# Questions for a Nanobody Facing a FecR-Domain Protein

The target is a FecR domain-containing protein from Sphingomonadaceae, and the sequence shown may be only one of its domains.

Target sequence: MLSFDQAKLADVAAEFNRYNDHKLVIADSNAAAIRIGGTFQASNVQVFARLLRDAYGLRIDRMGDEVTISS

The site combines a helix, from Val47 through Arg50 to Tyr56, with strand residues Gln6, Arg35, Ile36 and Gly37. Loop residues complete it: Phe4, Asp5, Ile34, Gly38 to Gln41, and Asn44. It offers greasy surface, exposed backbone and charges of both signs.

The binder is a nanobody, a single antibody domain that usually binds through three loops, CDR1, CDR2 and CDR3. Residues are numbered sequentially along each chain.

Starting binder: QVQLQESGGGLVQPGGSLRLSCAASGRTSTIALMGWFRQAPGKGREFVASISGSDGSTDYTDSVKGRFTISRDNAKNTMYLQMNNLKPEDTATYYCARFDLIIGVDYRGIEGHWGQGTQVTVSS

Every structure and every binding outcome here is computed; none is measured. For the starting binder, the modelling settles on no trustworthy placement against the target. Each round changes the reference, meaning the best design so far.

## Round 1: Leu33→Trp

Q: Answer with up, down, or flat: how is the Leu33→Trp variant predicted to affect binding?

A: Down. The starting design remains the reference. Residue 33 lies in CDR1, and the mutation swaps a mid-sized greasy side chain for a much larger aromatic one. Neither version has a reliable modelled position, so no contacts explain the drop. Excess bulk is one possible reason.

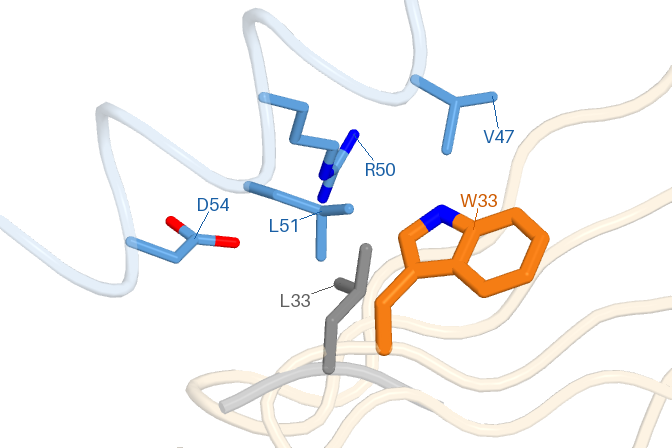
Close-up of Leu33→Trp, with the old side chain in gray, the new one in orange and target residues Val47, Arg50, Leu51 and Asp54 in blue. Throughout, dashed lines are the polar contacts of just the one model drawn; the description keeps to bonds found in a majority of the models.

## Round 2: Ser57→Glu

Q: In what direction, if any, would Ser57→Glu move predicted binding to the target?

A: No direction; it stays about where it was, and the reference is unchanged. This CDR2 mutation replaces a small polar side chain with a negatively charged one. The target has arginines that could welcome such a charge, but no dependable pose shows a contact before or after.

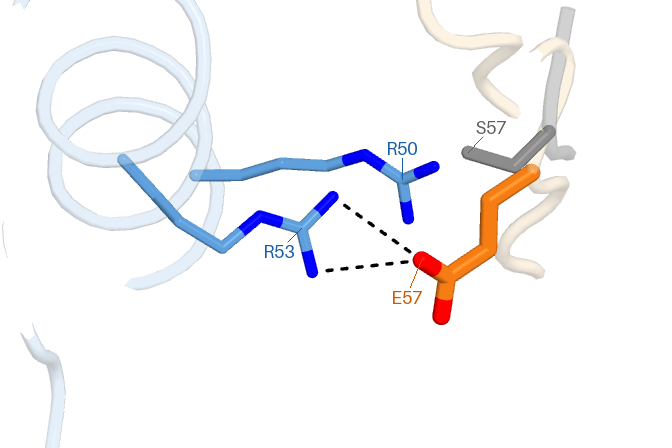
Close-up of Ser57→Glu, with target residues Arg50 and Arg53.

## Round 3: Leu33→Ser + Ser57→Asn + Asp59→Ser + Tyr107→Ser

Q: What would you expect if Leu33→Ser + Ser57→Asn + Asp59→Ser + Tyr107→Ser were applied to the binder and then tested against the target?

A: Expect weaker binding, so the reference stands. The mutations span CDR1, CDR2 and CDR3, removing a greasy side chain, a negative charge and an aromatic ring. That loss of varied chemistry may hurt, but the model places none of these residues confidently, and the group cannot be separated into individual effects.

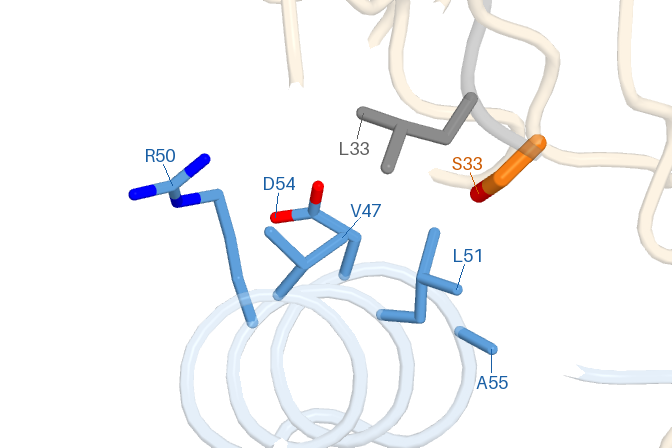
Close-up of Leu33→Ser, with target residues Val47, Arg50, Leu51, Asp54 and Ala55.

## Round 4: Ile110→Tyr

Q: Would Ile110→Tyr likely compromise the predicted hold of the binder on the target?

A: Yes, likely compromising it; the reference is kept. Residue 110 is in CDR3, where a compact greasy side chain gives way to a larger aromatic one with a polar hydroxyl. The new size or polarity may suit the position poorly, though no firm contacts are available on either side of the comparison.

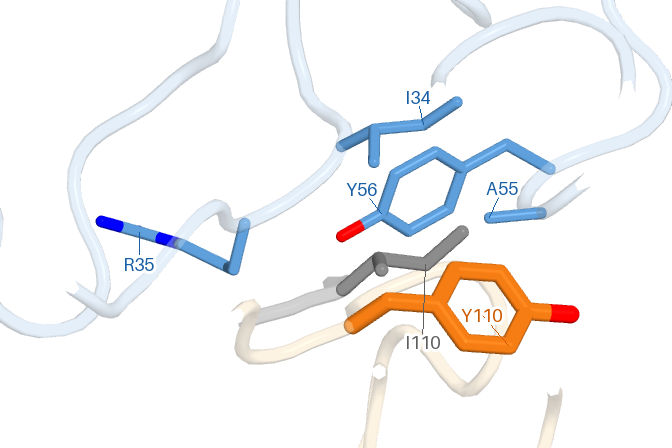
Close-up of Ile110→Tyr, the old binder laid onto the new pose, with target residues Ile34, Arg35, Ala55 and Tyr56.

## Round 5: Tyr107→Leu + Glu111→Gly

Q: Would the binder be predicted to bind better or worse after Tyr107→Leu + Glu111→Gly?

A: Worse, apparently, and the reference does not move. Both residues are in CDR3. One mutation removes an aromatic ring and its hydroxyl, the other a whole charged side chain. Either loss could matter, but the uncertain poses do not show which.

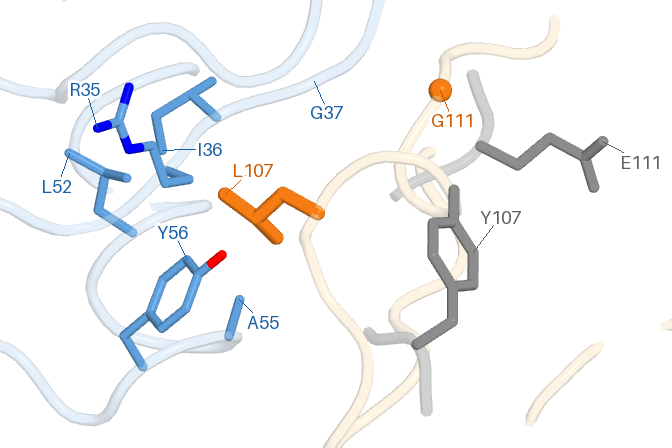
Close-up of Tyr107→Leu + Glu111→Gly, the old binder laid onto the new pose, with target residues Arg35, Ile36, Gly37, Leu52, Ala55 and Tyr56.

## Round 6: Ser50→Arg + Ser57→Gly + Phe99→Thr + Tyr107→Phe

Q: Is the Ser50→Arg + Ser57→Gly + Phe99→Thr + Tyr107→Phe variant predicted to be a poorer binder of the target than the reference?

A: Yes, a poorer binder, so the reference survives. In CDR2, residue 50 gains a positive charge and residue 57 loses its side chain. In CDR3, residue 99 loses an aromatic ring, while residue 107 keeps its ring but loses the hydroxyl. With no settled interface in either model, the cause stays open.

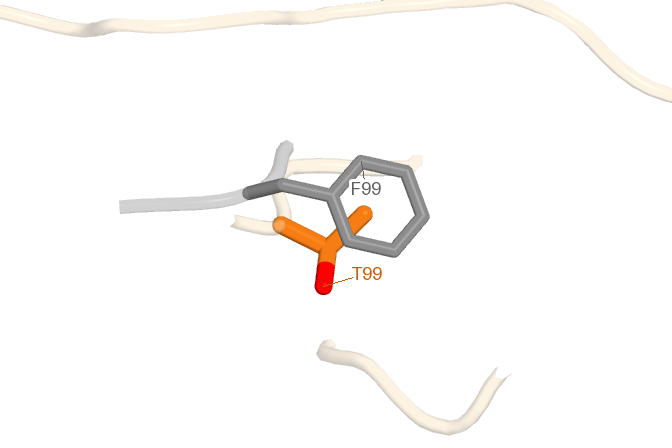
Close-up of Phe99→Thr, with the old binder laid onto the new pose and no target residue close enough to be drawn.

## Round 7: Ile110→Val

Q: Answer with up, down, or flat: how does the Ile110→Val variant affect predicted binding?

A: Flat, so the reference is retained. The variant does gain a confident pose, which the reference lacks. In it, Val110 pairs backbone to backbone with the target's Gly37 and Gly38, and its side chain rests against Phe40 and Tyr56. Valine is only slightly smaller than isoleucine and just as greasy, which may be why little changes.

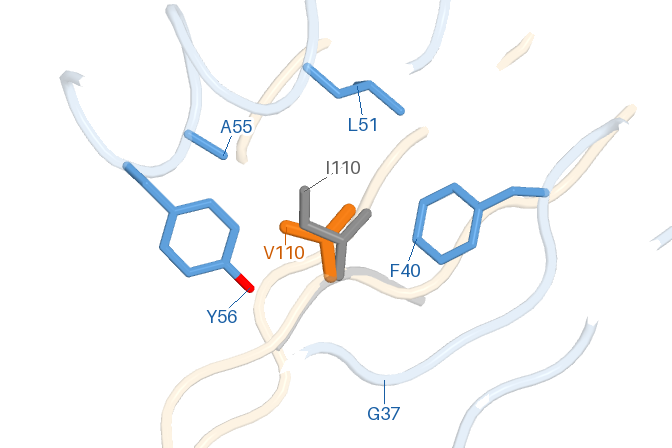
Close-up of Ile110→Val, with target residues Gly37, Phe40, Leu51, Ala55 and Tyr56.

## Round 8: Leu33→Gly

Q: In what direction, if any, would Leu33→Gly move predicted binding to the target?

A: Downward, leaving the reference in place. This CDR1 mutation strips away the greasy side chain altogether. The likely cost is lost nonpolar surface, but that is inferred from chemistry, since neither model offers a contact to check it against.

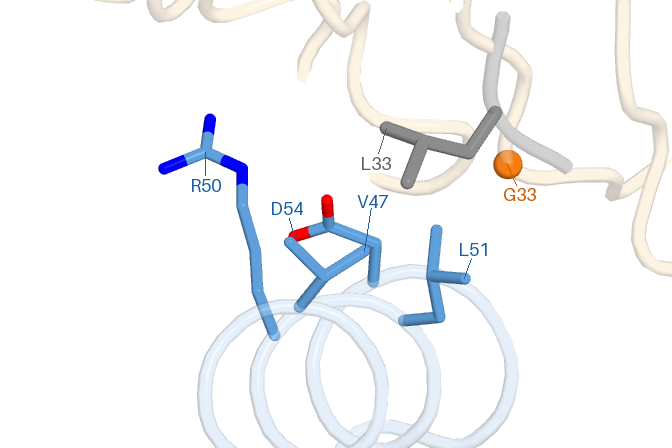
Close-up of Leu33→Gly, with target residues Val47, Arg50, Leu51 and Asp54.

## Round 9: Ala32→Gly + Ser57→Gly + Thr58→Val + Asp59→Asn

Q: What would you expect if Ala32→Gly + Ser57→Gly + Thr58→Val + Asp59→Asn were applied to the binder and then tested against the target?

A: Expect weaker binding, likely, and no new reference. CDR1 loses a methyl group at residue 32. In CDR2, residue 57 loses its side chain, residue 58 becomes greasier, and residue 59 keeps its approximate size but loses its negative charge. No reliable contacts reveal which change matters.

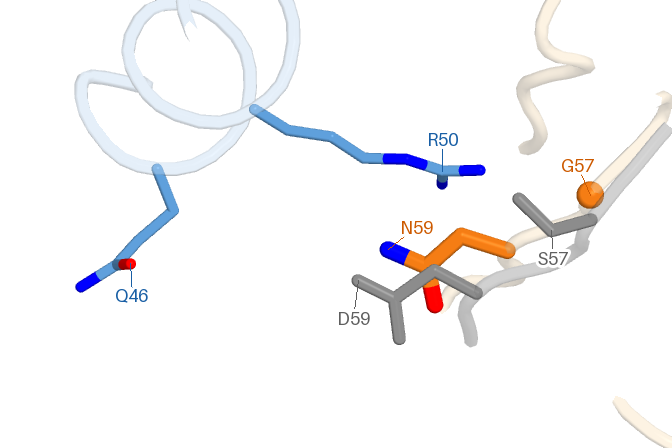
Close-up of Ser57→Gly + Asp59→Asn, with target residues Gln46 and Arg50.

## Round 10: Ile110→Thr + Gly112→Asn

Q: Would Ile110→Thr + Gly112→Asn likely compromise the predicted hold of the binder on the target?

A: Yes, probably; the reference stays. Both CDR3 mutations add polarity, and residue 112 also acquires a side chain where it had none. Reduced greasiness at 110 is a plausible part of the problem, but the two changes arrive together and neither pose can be trusted.

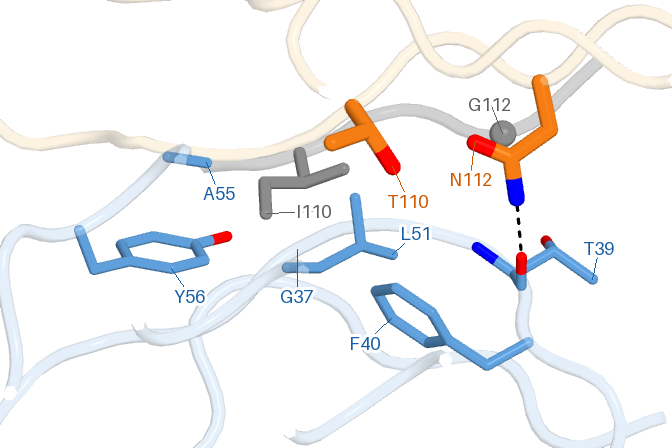
Close-up of Ile110→Thr + Gly112→Asn, with target residues Gly37, Thr39, Phe40, Leu51, Ala55 and Tyr56.

## Round 11: Arg108→Leu

Q: Would the binder be predicted to bind better or worse after Arg108→Leu?

A: Better, and this variant becomes the reference. The old CDR3 arginine has no dependable placement. The new Leu108 pairs through its backbone with the target's Arg35 and Gly37, while its side chain meets Ile36, Ala55 and Tyr56. Removing a positive charge from the neighborhood of the target's own Arg35 may help.

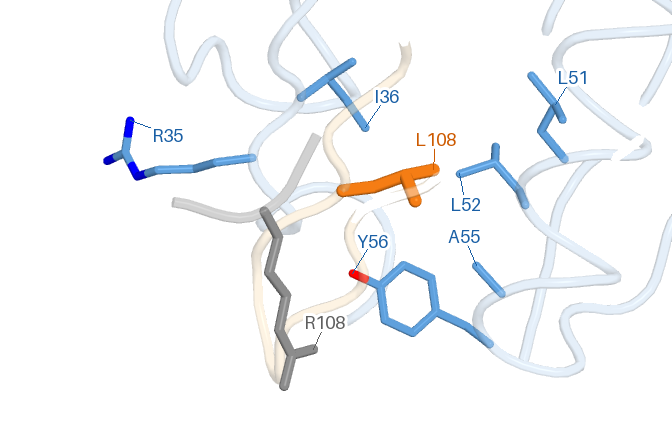
Close-up of Arg108→Leu, the old binder laid onto the new pose, with target residues Arg35, Ile36, Leu51, Leu52, Ala55 and Tyr56.

## Round 12: Ser50→Gly + Ser57→Gln

Q: Is the Ser50→Gly + Ser57→Gln variant predicted to be a poorer binder of the target than the reference?

A: Yes, a poorer binder, so the Leu108 design remains the reference. There, the CDR2 residue Ser57 hydrogen-bonds to the target's Arg50, which Ser50 only grazes. The variant has no confident pose, so the fate of those contacts is unclear. Losing the small polar contact is a possible factor, not an isolated cause.

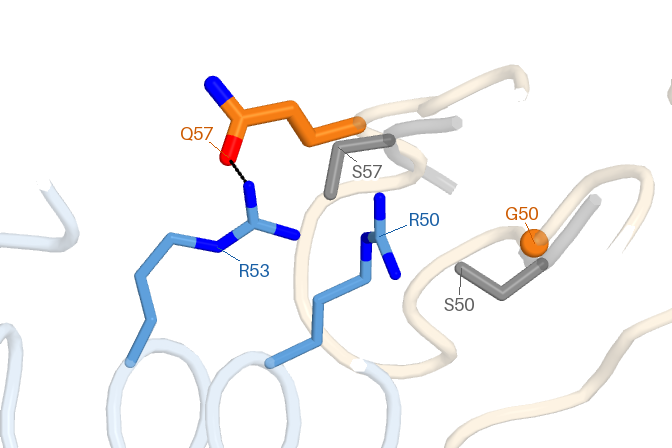
Close-up of Ser50→Gly + Ser57→Gln, with target residues Arg50 and Arg53.

## Round 13: Leu33→Met + Leu101→Arg

Q: Answer with up, down, or flat: how does the Leu33→Met + Leu101→Arg variant affect predicted binding?

A: Up, by a large margin, and the pair enters the reference. Before, CDR1 Leu33 and CDR3 Leu101 both touch the target's Leu51. Now Met33 reaches Arg50 as well as Leu51, and Arg101 lies against Tyr56. The whole pose also shifts: Ala32 meets Ala55, Phe37 exchanges Val47 for Gln41, and Arg45's backbone hydrogen-bonds to Gln41. Phe99 and Ile103 each lose a contact. Methionine stays greasy, which may suit the helix, but the gain belongs to the pair.

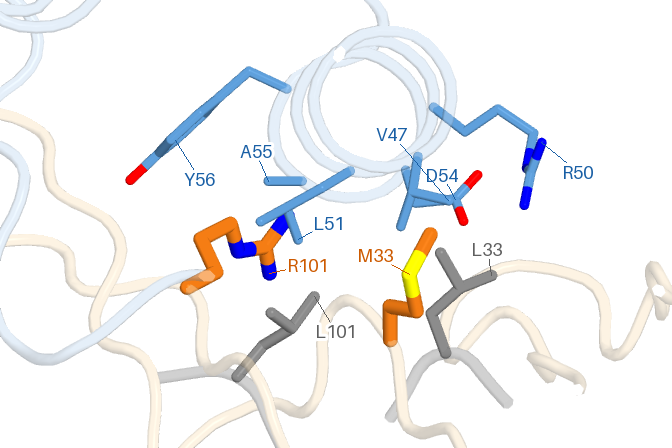
Close-up of Leu33→Met + Leu101→Arg, with target residues Val47, Arg50, Leu51, Asp54, Ala55 and Tyr56.

## Round 14: Phe99→Val + Leu108→Asn + Glu111→Arg + Gly112→Ala

Q: In what direction, if any, would Phe99→Val + Leu108→Asn + Glu111→Arg + Gly112→Ala move predicted binding to the target?

A: Upward, and all four CDR3 mutations join the reference. Residue 99 trades Phe40 for Ala55 while keeping Leu51. Asn108 preserves its predecessor's backbone pairing with Arg35 and its contact with Tyr56. Glu111 hydrogen-bonds to the target's Gln6, whereas Arg111 forms a salt bridge with Asp5; both touch Gly37. Ala112 keeps the backbone pairing with Gly37 and adds Phe40. The new attraction of opposite charges at Asp5 probably contributes, though no single mutation is isolated.

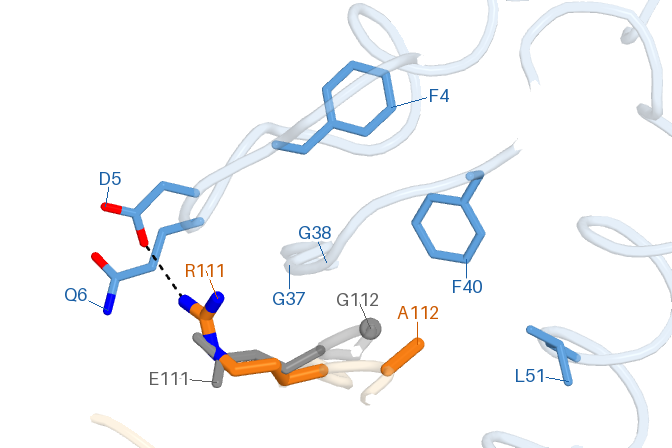
Close-up of Glu111→Arg + Gly112→Ala, with target residues Phe4, Asp5, Gln6, Gly37, Gly38, Phe40 and Leu51.

## Round 15: Ser50→Ala + Asn108→Ser + Ile110→Leu + Arg111→Gly

Q: What would you expect if Ser50→Ala + Asn108→Ser + Ile110→Leu + Arg111→Gly were applied to the binder and then tested against the target?

A: Expect much weaker binding; the reference holds. In it, Ile110 pairs through its backbone with Arg35 and Gly37 and nestles against Ile36, Ala55 and Tyr56. Asn108 also engages Arg35 and Tyr56, Arg111 bridges to Asp5, and CDR2 Ser50 only grazes Asp54. The variant yields no confident pose. Losing the positive charge at 111 may contribute, but four mutations share the result.

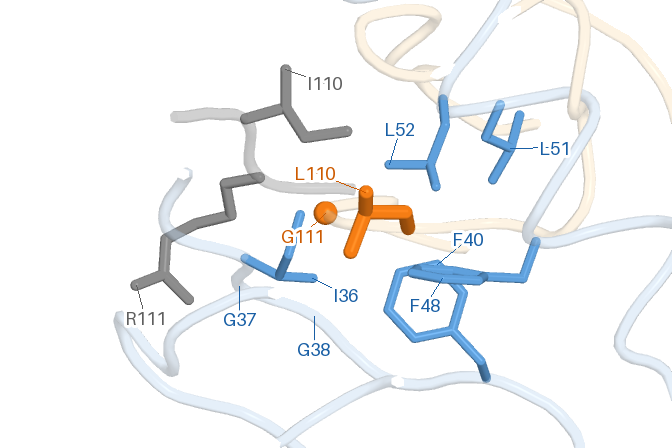
Close-up of Ile110→Leu + Arg111→Gly, the variant laid onto the earlier design's pose, with target residues Ile36, Gly37, Gly38, Phe40, Phe48, Leu51 and Leu52.

## Round 16: Asp100→Ala + Asn108→Gln + Arg111→Thr + Ala112→Val

Q: Would Asp100→Ala + Asn108→Gln + Arg111→Thr + Ala112→Val likely compromise the predicted hold of the binder on the target?

A: Yes, likely, so the reference is untouched. All four residues are in CDR3. Asp100 has no steady target contact, and neither does its replacement. Gln108 keeps the old contacts and adds a hydrogen bond to Tyr56; Val112 adds Leu51. Against these gains, Thr111 keeps Gly37 but loses the salt bridge with Asp5, and framework Arg45 loses its side-chain contact with Gln41. The missing charge pair is a plausible contributor.

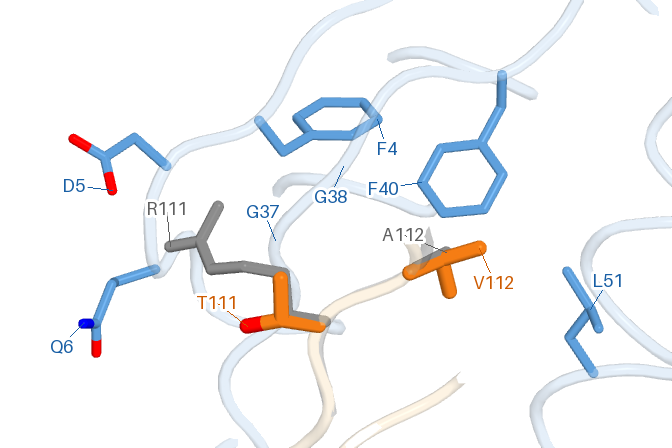
Close-up of Arg111→Thr + Ala112→Val, with target residues Phe4, Asp5, Gln6, Gly37, Gly38, Phe40 and Leu51.

## Round 17: Met33→Tyr + Asp59→Gln + Gly109→Tyr + Ala112→His

Q: Would the binder be predicted to bind better or worse after Met33→Tyr + Asp59→Gln + Gly109→Tyr + Ala112→His?

A: Much worse, apparently, and the reference persists. Tyr33 still touches Leu51, Asp54 and Ala55. In CDR2, Asp59's salt bridge with the target's Arg50 becomes a Gln59 hydrogen bond to Asp54. In CDR3, Tyr109 gains contacts with Gln6, Arg35, Ile36 and Gly37, and His112 adds Leu51. Elsewhere, Arg45 loses Gln41, Asn108 loses Tyr56 and Ile110 loses Ala55. The lost charge pair at 59 may matter, but the contacts do not fully explain so large a drop.

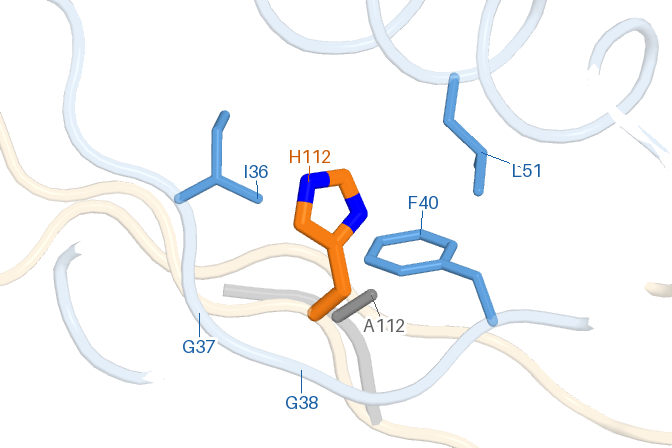
Close-up of Ala112→His, with target residues Ile36, Gly37, Gly38, Phe40 and Leu51.

## Round 18: Ala32→Leu + Tyr107→His + Asn108→Tyr + Ile110→Glu

Q: Is the Ala32→Leu + Tyr107→His + Asn108→Tyr + Ile110→Glu variant predicted to be a poorer binder of the target than the reference?

A: Yes, a far poorer binder, and the reference is kept. In that reference, CDR1 Ala32 touches Ala55, while CDR3 Tyr107 hydrogen-bonds to Gln6 and lies against Arg35. Asn108 and Ile110 hold their strand and helix contacts. The variant has no trustworthy pose. Putting a negative charge where Ile110 meets greasy Ile36 and Ala55 is a likely liability, though not an isolated one.

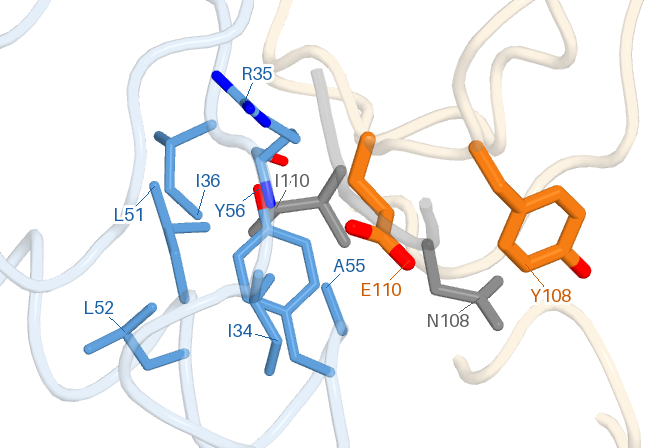
Close-up of Asn108→Tyr + Ile110→Glu, with target residues Ile34, Arg35, Ile36, Leu51, Leu52, Ala55 and Tyr56.

## Round 19: Met33→Leu + Arg101→Leu + Asn108→Leu + Arg111→Tyr

Q: Answer with up, down, or flat: how does the Met33→Leu + Arg101→Leu + Asn108→Leu + Arg111→Tyr variant affect predicted binding?

A: Flat, so the reference is not replaced. Leu33 keeps Asp54 and Ala55 but loses Leu51. Leu101 gives up Tyr56 for a faint touch on Ala55, and Leu108 preserves both contacts of Asn108. Tyr111 loses the salt bridge with Asp5, keeps Gly37 and adds Gly38, while Ile110 loses Ala55. Greasy and aromatic surface may offset the lost charge, so the Asp5 bridge looks useful but not indispensable.

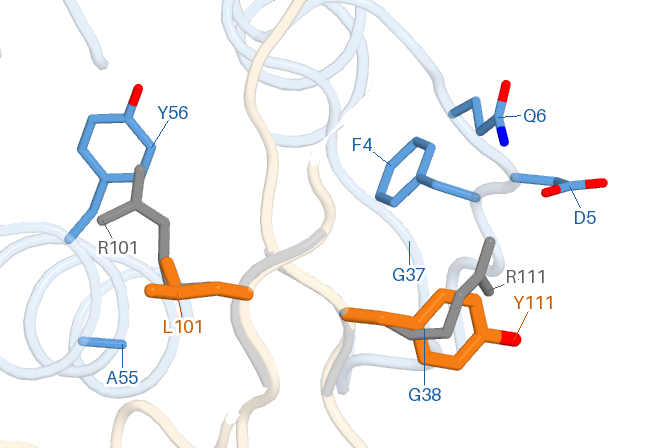
Close-up of Arg101→Leu + Arg111→Tyr, with target residues Phe4, Asp5, Gln6, Gly37, Gly38, Ala55 and Tyr56.

## What this target wants from a binder

The overall best is the design from round 14, predicted to bind far better than the start, with a confident modelled interface.

Final binder: QVQLQESGGGLVQPGGSLRLSCAASGRTSTIAMMGWFRQAPGKGREFVASISGSDGSTDYTDSVKGRFTISRDNAKNTMYLQMNNLKPEDTATYYCARVDRIIGVDYNGIRAHWGQGTQVTVSS

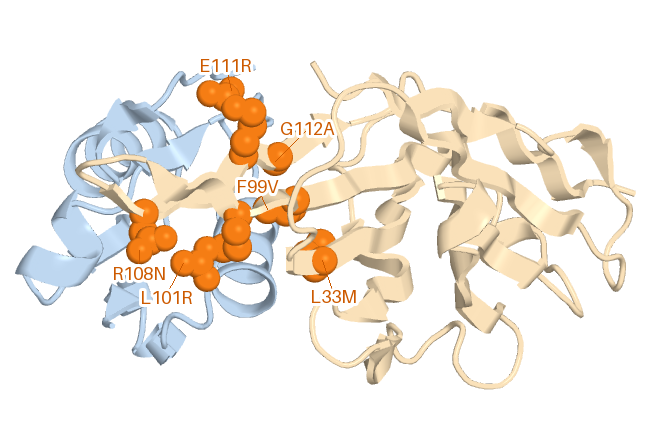
The whole final complex, with the target in pale blue, the binder in pale orange and the side chains that differ from the start as orange spheres.

The predictions favor a CDR3 that pairs along the target's strand at Arg35 and Gly37 while its side chains reach the helix. Position 110 favors a compact greasy residue: isoleucine and valine score alike, tyrosine alone is worse, and threonine, leucine and glutamate appear only in losing groups. Position 108 favors losing its original arginine. Leucine helps by itself, and asparagine also serves well, but serine, glutamine and tyrosine all sit in losing groups.

At 33, facing Leu51, Asp54 and Ala55, the predictions favor methionine or leucine. Tryptophan and glycine each fail alone; serine and tyrosine fail in company. Position 99 accepts valine against Leu51 and Ala55, and 101 accepts arginine against Tyr56, though neither is tested singly.

Charge deserves attention too. Asp59 pairs with the target's Arg50, and every group that replaces it does worse. Arg111 pairs with Asp5; tyrosine may substitute, while glycine and threonine occur only in losing groups. Tyr107, which meets Gln6 and Arg35, also has no successful replacement. Position 112 favors alanine, since asparagine, valine and histidine all appear in losing groups.

The framework helps as well: Phe37 and Trp114 touch Val47, Phe47 meets Arg50, and Gln39 and Arg45 engage Gln41. The predictions therefore favor keeping these supports, avoiding a charge or extra bulk at 110, and avoiding extremes of size at 33. Lessons drawn from grouped mutations remain tentative until each is tried alone.